# Designing a minibinder against a Toprim domain

How can a small helical protein cover an oily patch while also accommodating the charges around it? That is the problem posed by this site on a Toprim domain-containing protein from Caldalkalibacillus, where tryptophans and aliphatic side chains lie among acidic residues, lysines and a histidine. Burying nonpolar surface is generally favorable, but a charged group stripped of water needs a partner.

Target sequence: MGDKIIIVEGKTDKERLLDIIDESIQVICTHGTLDKEWLEEWIDVLEGEEVYILVDADSAGIKLRQQLKRALPNARHLYTRKMYREVASTPLEYLVKILDDAHFTIHEKYHPLLRQI

Starting binder: SEEFRRRSLQNLLNFQGEVDAAYEAGLSGKARKALIDRHKANYLARKAPIEAVERTRKILTGEN

Computed backbone of the complex, before any changes:
């Protein structure tokens, strides 16, 4: 069974996820650009993998998510609240709950944020 | 082929680490693009023989 793969926009997002999640995962950063030829490689190599999309809720992130929905129709989508606009601005407790709801293993130091679940 | 896909996935993941490091080191956009272009060219070069074999197999198995 392969590792779960999470696609995010930037390194700050990647670092937050690696701190919260306590299982083997792979995080791929778009770095804000995704040209057509590179996306075609992603389609080829990510087929059949367990892929999650976690990108910003601003207009650029919405466009990127639409691209990824078309390219990776089986990917699972994680949504933050629009009021935060960027994943990096999402409060820790909300991000932890989003990841827990998606069945990621959460690091025990963050378990107190989940005691109501 | 599944073997080609899995090897290519590992290559992509390893390459993503190089891209992240390039951003951390402050490489120019031009230098980062050159790095990405080389990766894409290597991927296409490895993929081309696989696609040629698939085309031939489809012909021989009655795709026509």
């Amino acid at each position: 069974m392969g590792d779960k793969i999470i696609i995010v926009e930037g390194k700050t997002d990647k670092e937050r996820l690696l701190d919260i999640i306590d299982e083997s995962i792979q995080v791929i950063c778009t770095h804000g650009t995704l040209d057509k030829e590179w996306l075609e490689e992603w389609i080829d190599v990510l087929e059949g993998e367990e892929v999650y999309i976690l990108v910003d809720a601003d207009s650029a992130g919405i466009k990127l998510r639409q691209q990824l929905k078309r390219a990776l129709p089986n990917a699972r989508h994680l949504y933050t609240r629009k009021m935060y606009r960027e994943v990096a601005s999402t409060p820790l407790e909300y991000l932890v709950k989003i990841l827990d709801d998606a069945h990621f293993t959460i690091h025990e130091k963050y378990h107190p944020l989940l005691r109501q679940i | 082929s599944e073997e080609f896909r899995r090897r290519s996935l590992q290559n992509l993941l390893n390459f993503q680490g190089e891209v992240d490091a390039a951003y951390e080191a402050g490489l120019s956009g031009k230098a980062r693009k050159a790095l990405i272009d080389r990766h894409k060219a290597n991927y296409l070069a490895r993929k081309a023989p696989i696609e040629a074999v698939e085309r031939t197999r489809k012909i021989l198995t009655g795709e026509n």

Every structure and binding effect described here is computed, not measured. Each variant is built on the template, meaning the best design so far, and compared with it. Residues belong to the binder unless marked as the target's.

## Q16M+E24D+A41K+I59A

With Q16M+E24D+A41K+I59A, predicted affinity increases greatly. In helix 1, Q16 touches target I28, whereas M16 also reaches target W42, plausibly because a flexible, nonpolar chain suits this surface. D24 keeps the salt bridge to target K11 and loses E24's closeness to the like-charged target E15. Positions 41 and 59, in helix 2, make no lasting contact. No swap can be credited alone, and all four enter the template.

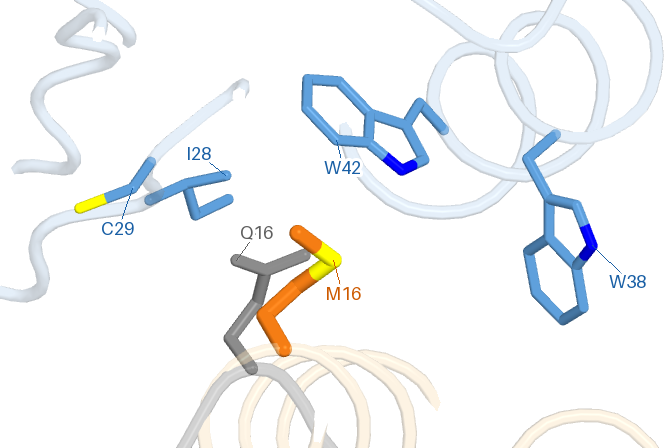
Q16M beside target I28, C29, W38 and W42, with the old side chain gray, the new one orange and target residues blue. These views use one predicted model apiece and draw its polar contacts as dashes; some don't hold up in repeat predictions, and the text doesn't count them.

## L12D+L13I+K40R+K47M

The set L12D+L13I+K40R+K47M is predicted to impair binding severely. No reliable complex emerges. In the template, L12 rests against target W42, V45 and L46, and L13 against target Q26 and I28, while K40 and K47 pair with target D35 and E41. Burying a carboxylate at position 12 is a likely cost, and methionine cannot keep K47's salt bridge.

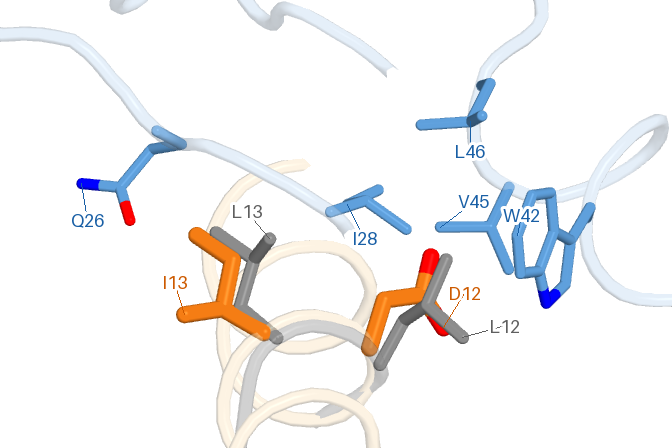
L12D+L13I laid onto the template's pose, with target Q26, I28, W42, V45 and L46.

## S8H+L9F+D24T+Y43E

The modelled interaction gets much weaker with S8H+L9F+D24T+Y43E, and the binder's placement becomes uncertain. Phenylalanine may crowd the space L9 fills against target I5, V45 and E49. Y43E puts an acid where tyrosine hydrogen-bonds to target E41, and D24T removes the charge facing target K11.

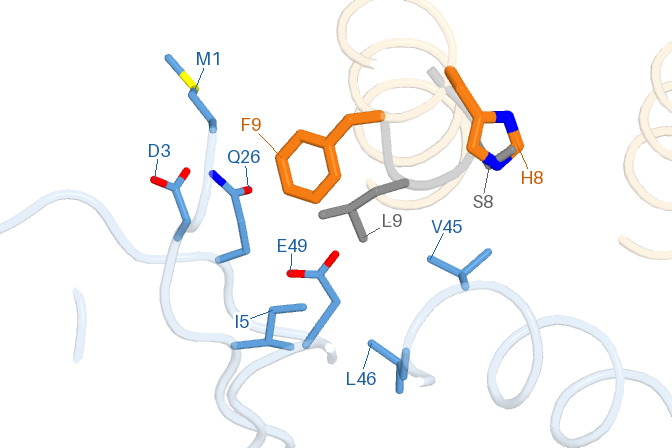
L9F+S8H with target M1, D3, I5, Q26, V45, L46 and E49.

## K40F

K40F is predicted to improve binding. In helix 2, K40 forms a salt bridge with target D35 and touches target W38. F40 gives up the bridge and lies against target E37, W38 and E41, while M16, V19 and I36 also gain contact with that tryptophan. Enclosing its ring appears to be worth more than the ion pair. F40 joins the template.

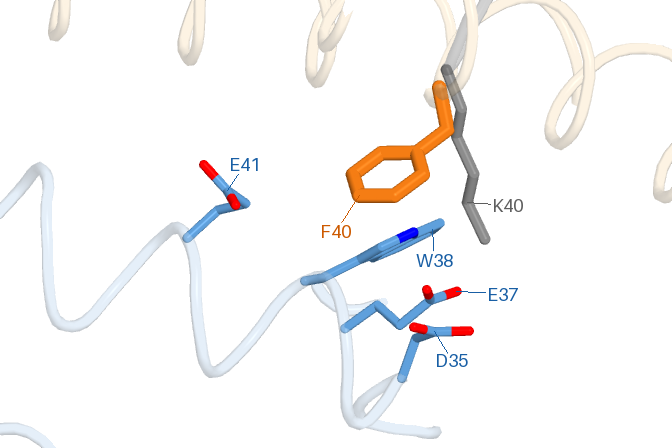
K40F with target D35, E37, W38 and E41.

## N14D+D24E+R38E+A59I

Predicted affinity is about the same with N14D+D24E+R38E+A59I, so the template stays. Either acid at position 24 pairs with target K11, and the other positions have no stable contact. Reversing two earlier swaps at no apparent cost hints that Q16M mattered more in the first variant.

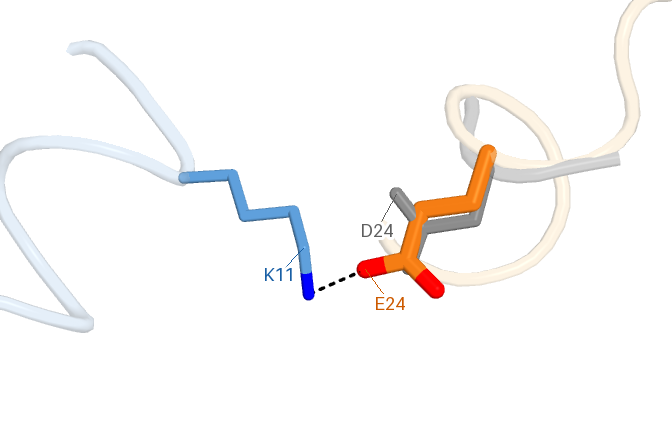
D24E with target K11.

## R5K+D20S+Y23N+Y43R

With R5K+D20S+Y23N+Y43R, predicted affinity decreases sharply, and no dependable binding arrangement is found. The template's R5 pairs with target E49, D20 with target K14 and H31, and the two tyrosines lean on target H31 and E41. Disturbing so many rim contacts together may be too costly, but their shares cannot be separated.

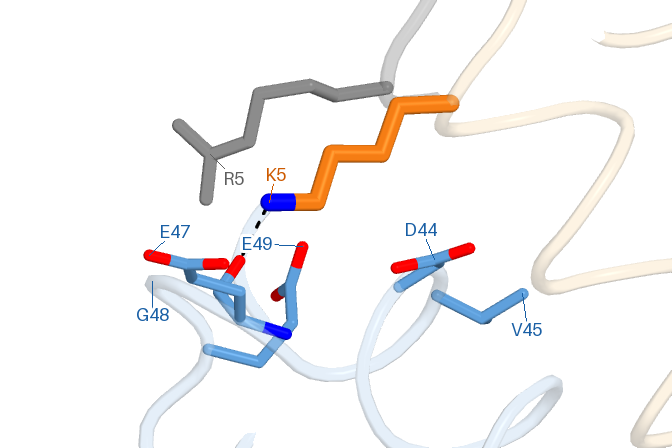
R5K with target D44, V45, E47, G48 and E49.

## S8W+L13D+M16F+D24Q

S8W+L13D+M16F+D24Q makes the modelled interaction far weaker. W8 adds contact with target D44, and F16 keeps methionine's partners. However, D13 loses target I28, Q24 loses the salt bridge to target K11, and L9 and L12 slip off target I5 and V45, respectively. Added bulk seems not to offset these losses.

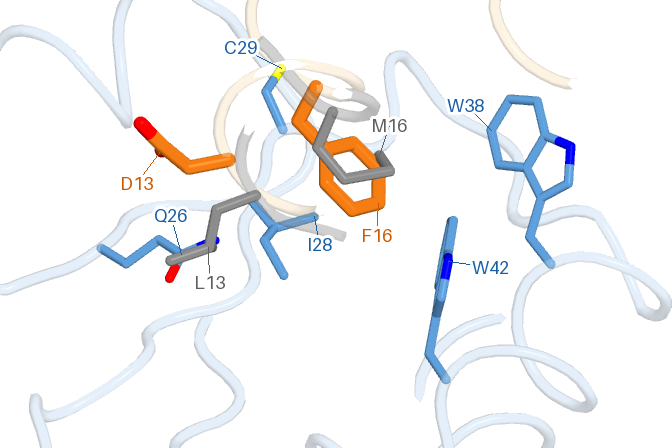
M16F+L13D with target Q26, I28, C29, W38 and W42.

## A31K

A31K leaves predicted binding essentially unchanged and is not kept. Neither alanine nor lysine at this helix 2 position holds a contact with the target, which probably explains the indifference.

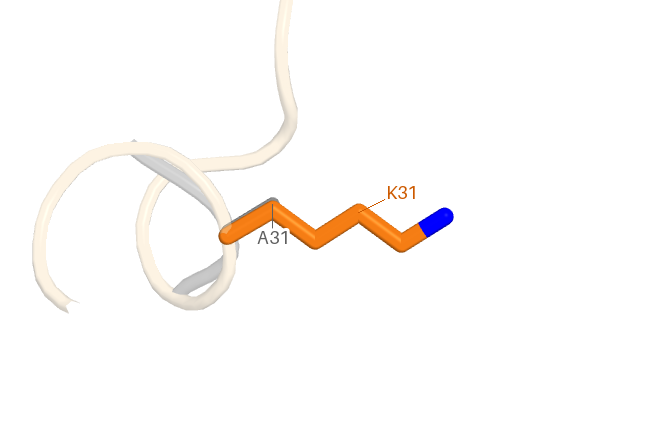
A31K, with no target residue near enough to draw.

## L12F+L13S+Y23R+F40Y

Predicted affinity decreases greatly with L12F+L13S+Y23R+F40Y. F12 spreads onto target I28, W38 and E41 but leaves target L46. S13 hydrogen-bonds to target Q26 but loses target I28. R23 gains a hydrogen bond to target H31, and Y40 to target E40 and the backbone of target E37. Such bonds compete with water and may not repay the disturbed packing. D37 also approaches the like-charged target D35.

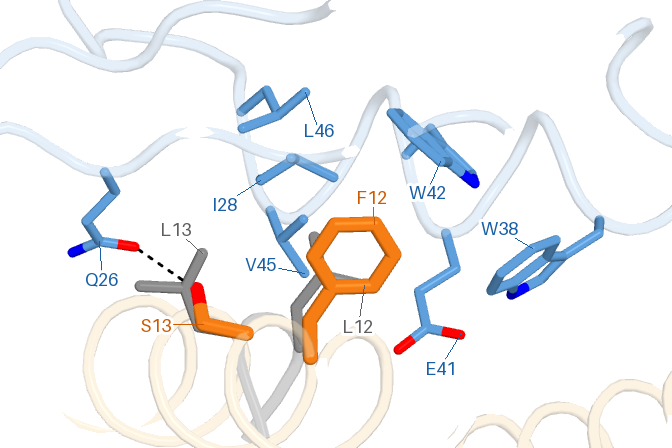
L12F+L13S with target Q26, I28, W38, E41, W42, V45 and L46.

## L12Y+L13H+D20L+Y23E

Combining L12Y+L13H+D20L+Y23E is predicted to impair binding heavily. The binder cannot be placed with confidence, so only the old contacts offer clues. Two central leucines become more polar, Y23's ring no longer covers target H31, and L20 cannot reproduce aspartate's polar bonds to target K14 and H31.

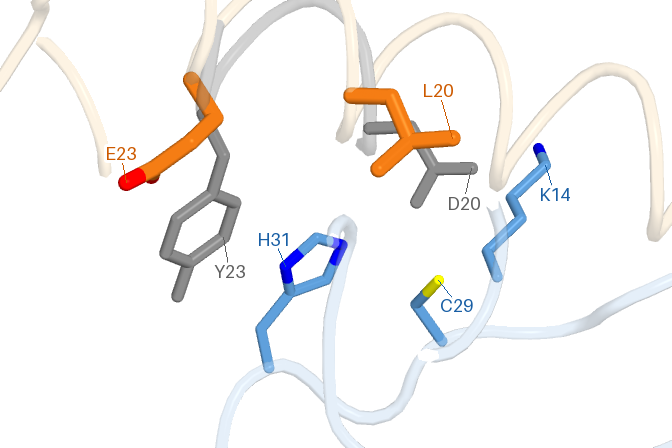
D20L+Y23E laid onto the template's pose, with target K14, C29 and H31.

## L44K

With L44K alone, the modelled interaction gets much weaker. L44, in helix 2, only grazes target E41, and K44 has no lasting partner. Elsewhere, R5 loses its salt bridge to target E49 and F40 leaves target W38. The interface shifts, but the local contacts do not explain why.

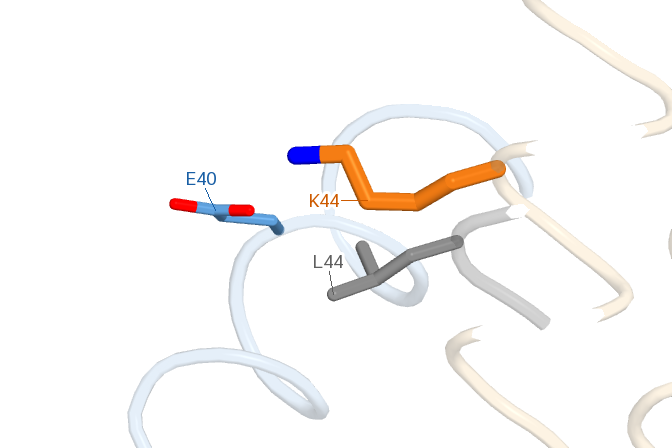
L44K with target E40, the old binder laid onto the new pose.

## R5F+L13V+M16Y+D24N

R5F+L13V+M16Y+D24N brings a large decrease in predicted affinity. Y16 retains methionine's contacts and adds a hydrogen bond to target W42. Yet F5 and N24 forfeit the salt bridges to target E49 and K11, and the shorter V13 misses target I28. Together, these losses probably outweigh the new bond.

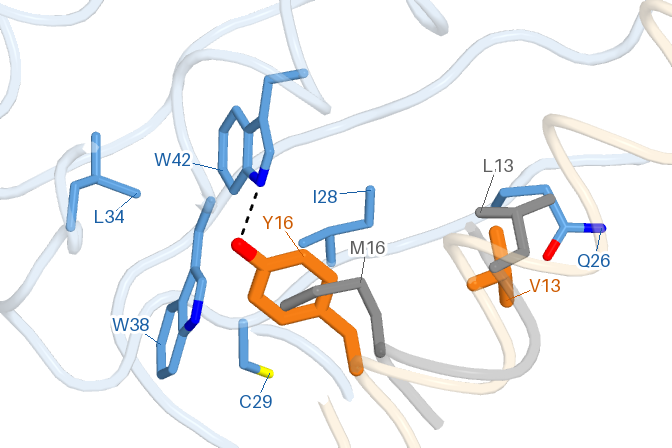
M16Y+L13V with target Q26, I28, C29, L34, W38 and W42.

## S8R

The modelled interaction holds about steady with S8R, which is not adopted. Serine touches target V45, and arginine adds a salt bridge and a backbone hydrogen bond with target D44. Solvent exposure, or E51's new proximity to that same acid, may cancel the benefit.

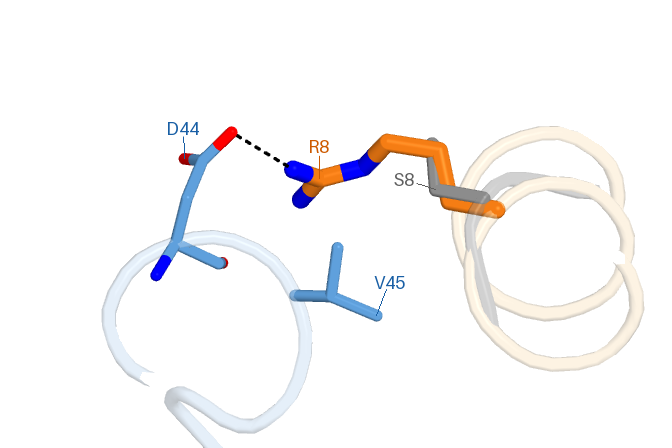
S8R with target D44 and V45.

## V53A

V53A is predicted to impair binding greatly. Neither side chain at this helix 2 position steadily touches the target, yet R5, L9 and F40 lose target E49, I5 and W38, respectively. Altered packing within the binder is possible, but the contacts do not establish a cause.

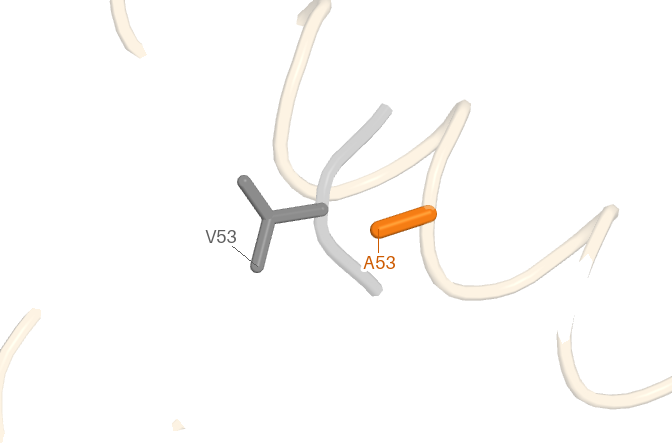
V53A, the old binder laid onto the new pose, with no target residue near enough to draw.

## F15M+Y23N+Y43F+L44V

With F15M+Y23N+Y43F+L44V, the modelled interaction gets far weaker, leaving no trustworthy picture of the complex. The swaps remove the rings that F15 and Y23 set against target W38 and H31, along with the hydroxyl of Y43, which hydrogen-bonds to target E41. Any of these, or the change at 44, could contribute.

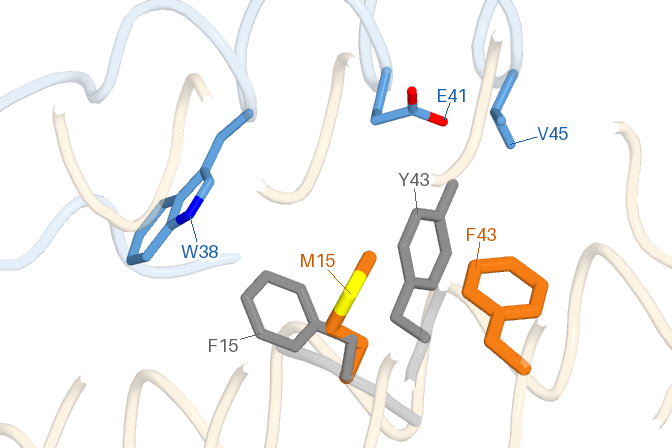
Y43F+F15M laid onto the template's pose, with target W38, E41 and V45.

## N14D+L44K+E51L+V53E

Predicted affinity hardly moves with N14D+L44K+E51L+V53E, and the template is retained. None of the new side chains holds a target contact. L44K and V53A are each costly alone, so the effects at these positions seem to depend on the side chain or its context. The contacts reveal no clear compensation.

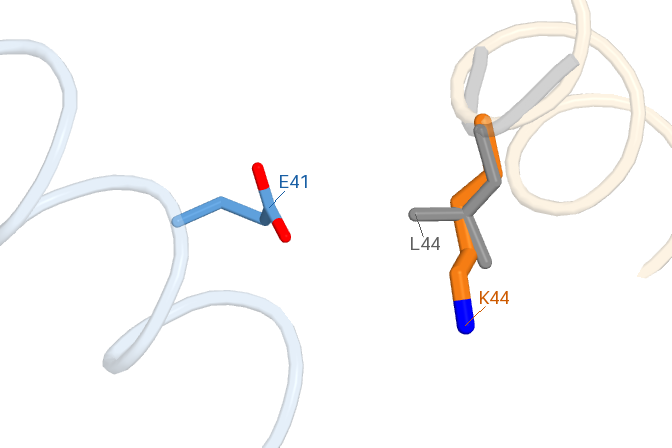
L44K with target E41.

## I36F

I36F has no appreciable effect on predicted binding and is not carried forward. Both side chains reach target W38 from helix 2. The larger ring finds no new partner, while M16 loses target W38 and D20 loses target C29, suggesting a reshuffle without net gain.

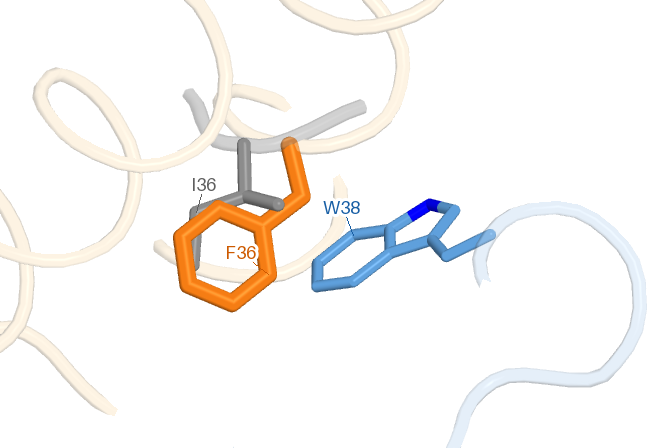
I36F with target W38.

## S8V+D20S+Y23N+I36F

With S8V+D20S+Y23N+I36F, predicted affinity decreases. S20 and N23 still meet target H31, but position 20 loses target C29 and its salt bridge to target K14, and V8 only brushes target V45. Since I36F alone is neutral, the helix 1 swaps are the likelier cause.

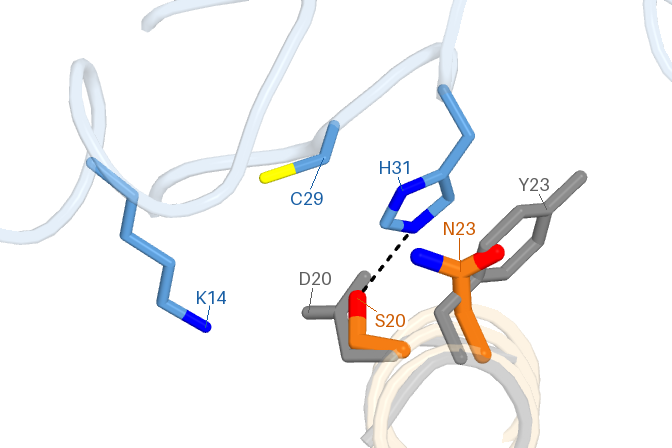
D20S+Y23N with target K14, C29 and H31.

## What the predictions favor

The best design is the starting binder with Q16M+E24D+A41K+I59A and then K40F, and its predicted affinity is far above the start's.

Final sequence: SEEFRRRSLQNLLNFMGEVDAAYDAGLSGKARKALIDRHFKNYLARKAPIEAVERTRKALTGEN

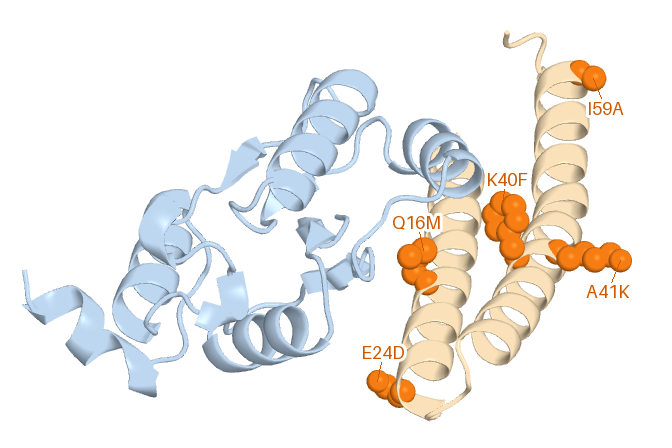
The whole final complex, with the target pale blue, the binder pale orange and side chains that differ from the start as orange spheres.

The predictions favor a nonpolar stripe along helix 1, with L9, L12, L13 and M16 covering target I5, I28, W42, V45 and L46. They also favor enclosing target W38 with F15, M16, V19, I36 and F40. Of these, only phenylalanine at 40 has its benefit isolated by a single swap.

Around that center, the favored design matches the target's polar groups: R5 faces target E49, D20 faces target K14 and H31, and either acid at 24 faces target K11. Y23 covers target H31, while Y43 and K47 engage target E41.

Although the evidence comes from combined swaps, the predictions argue against polar or charged residues at 12 and 13, and against stripping the rim of its salt bridges and tyrosines. An extra salt bridge at 8 or more bulk at 36 brings no predicted gain, and positions 44 and 53 call for caution despite having little or no contact with the target.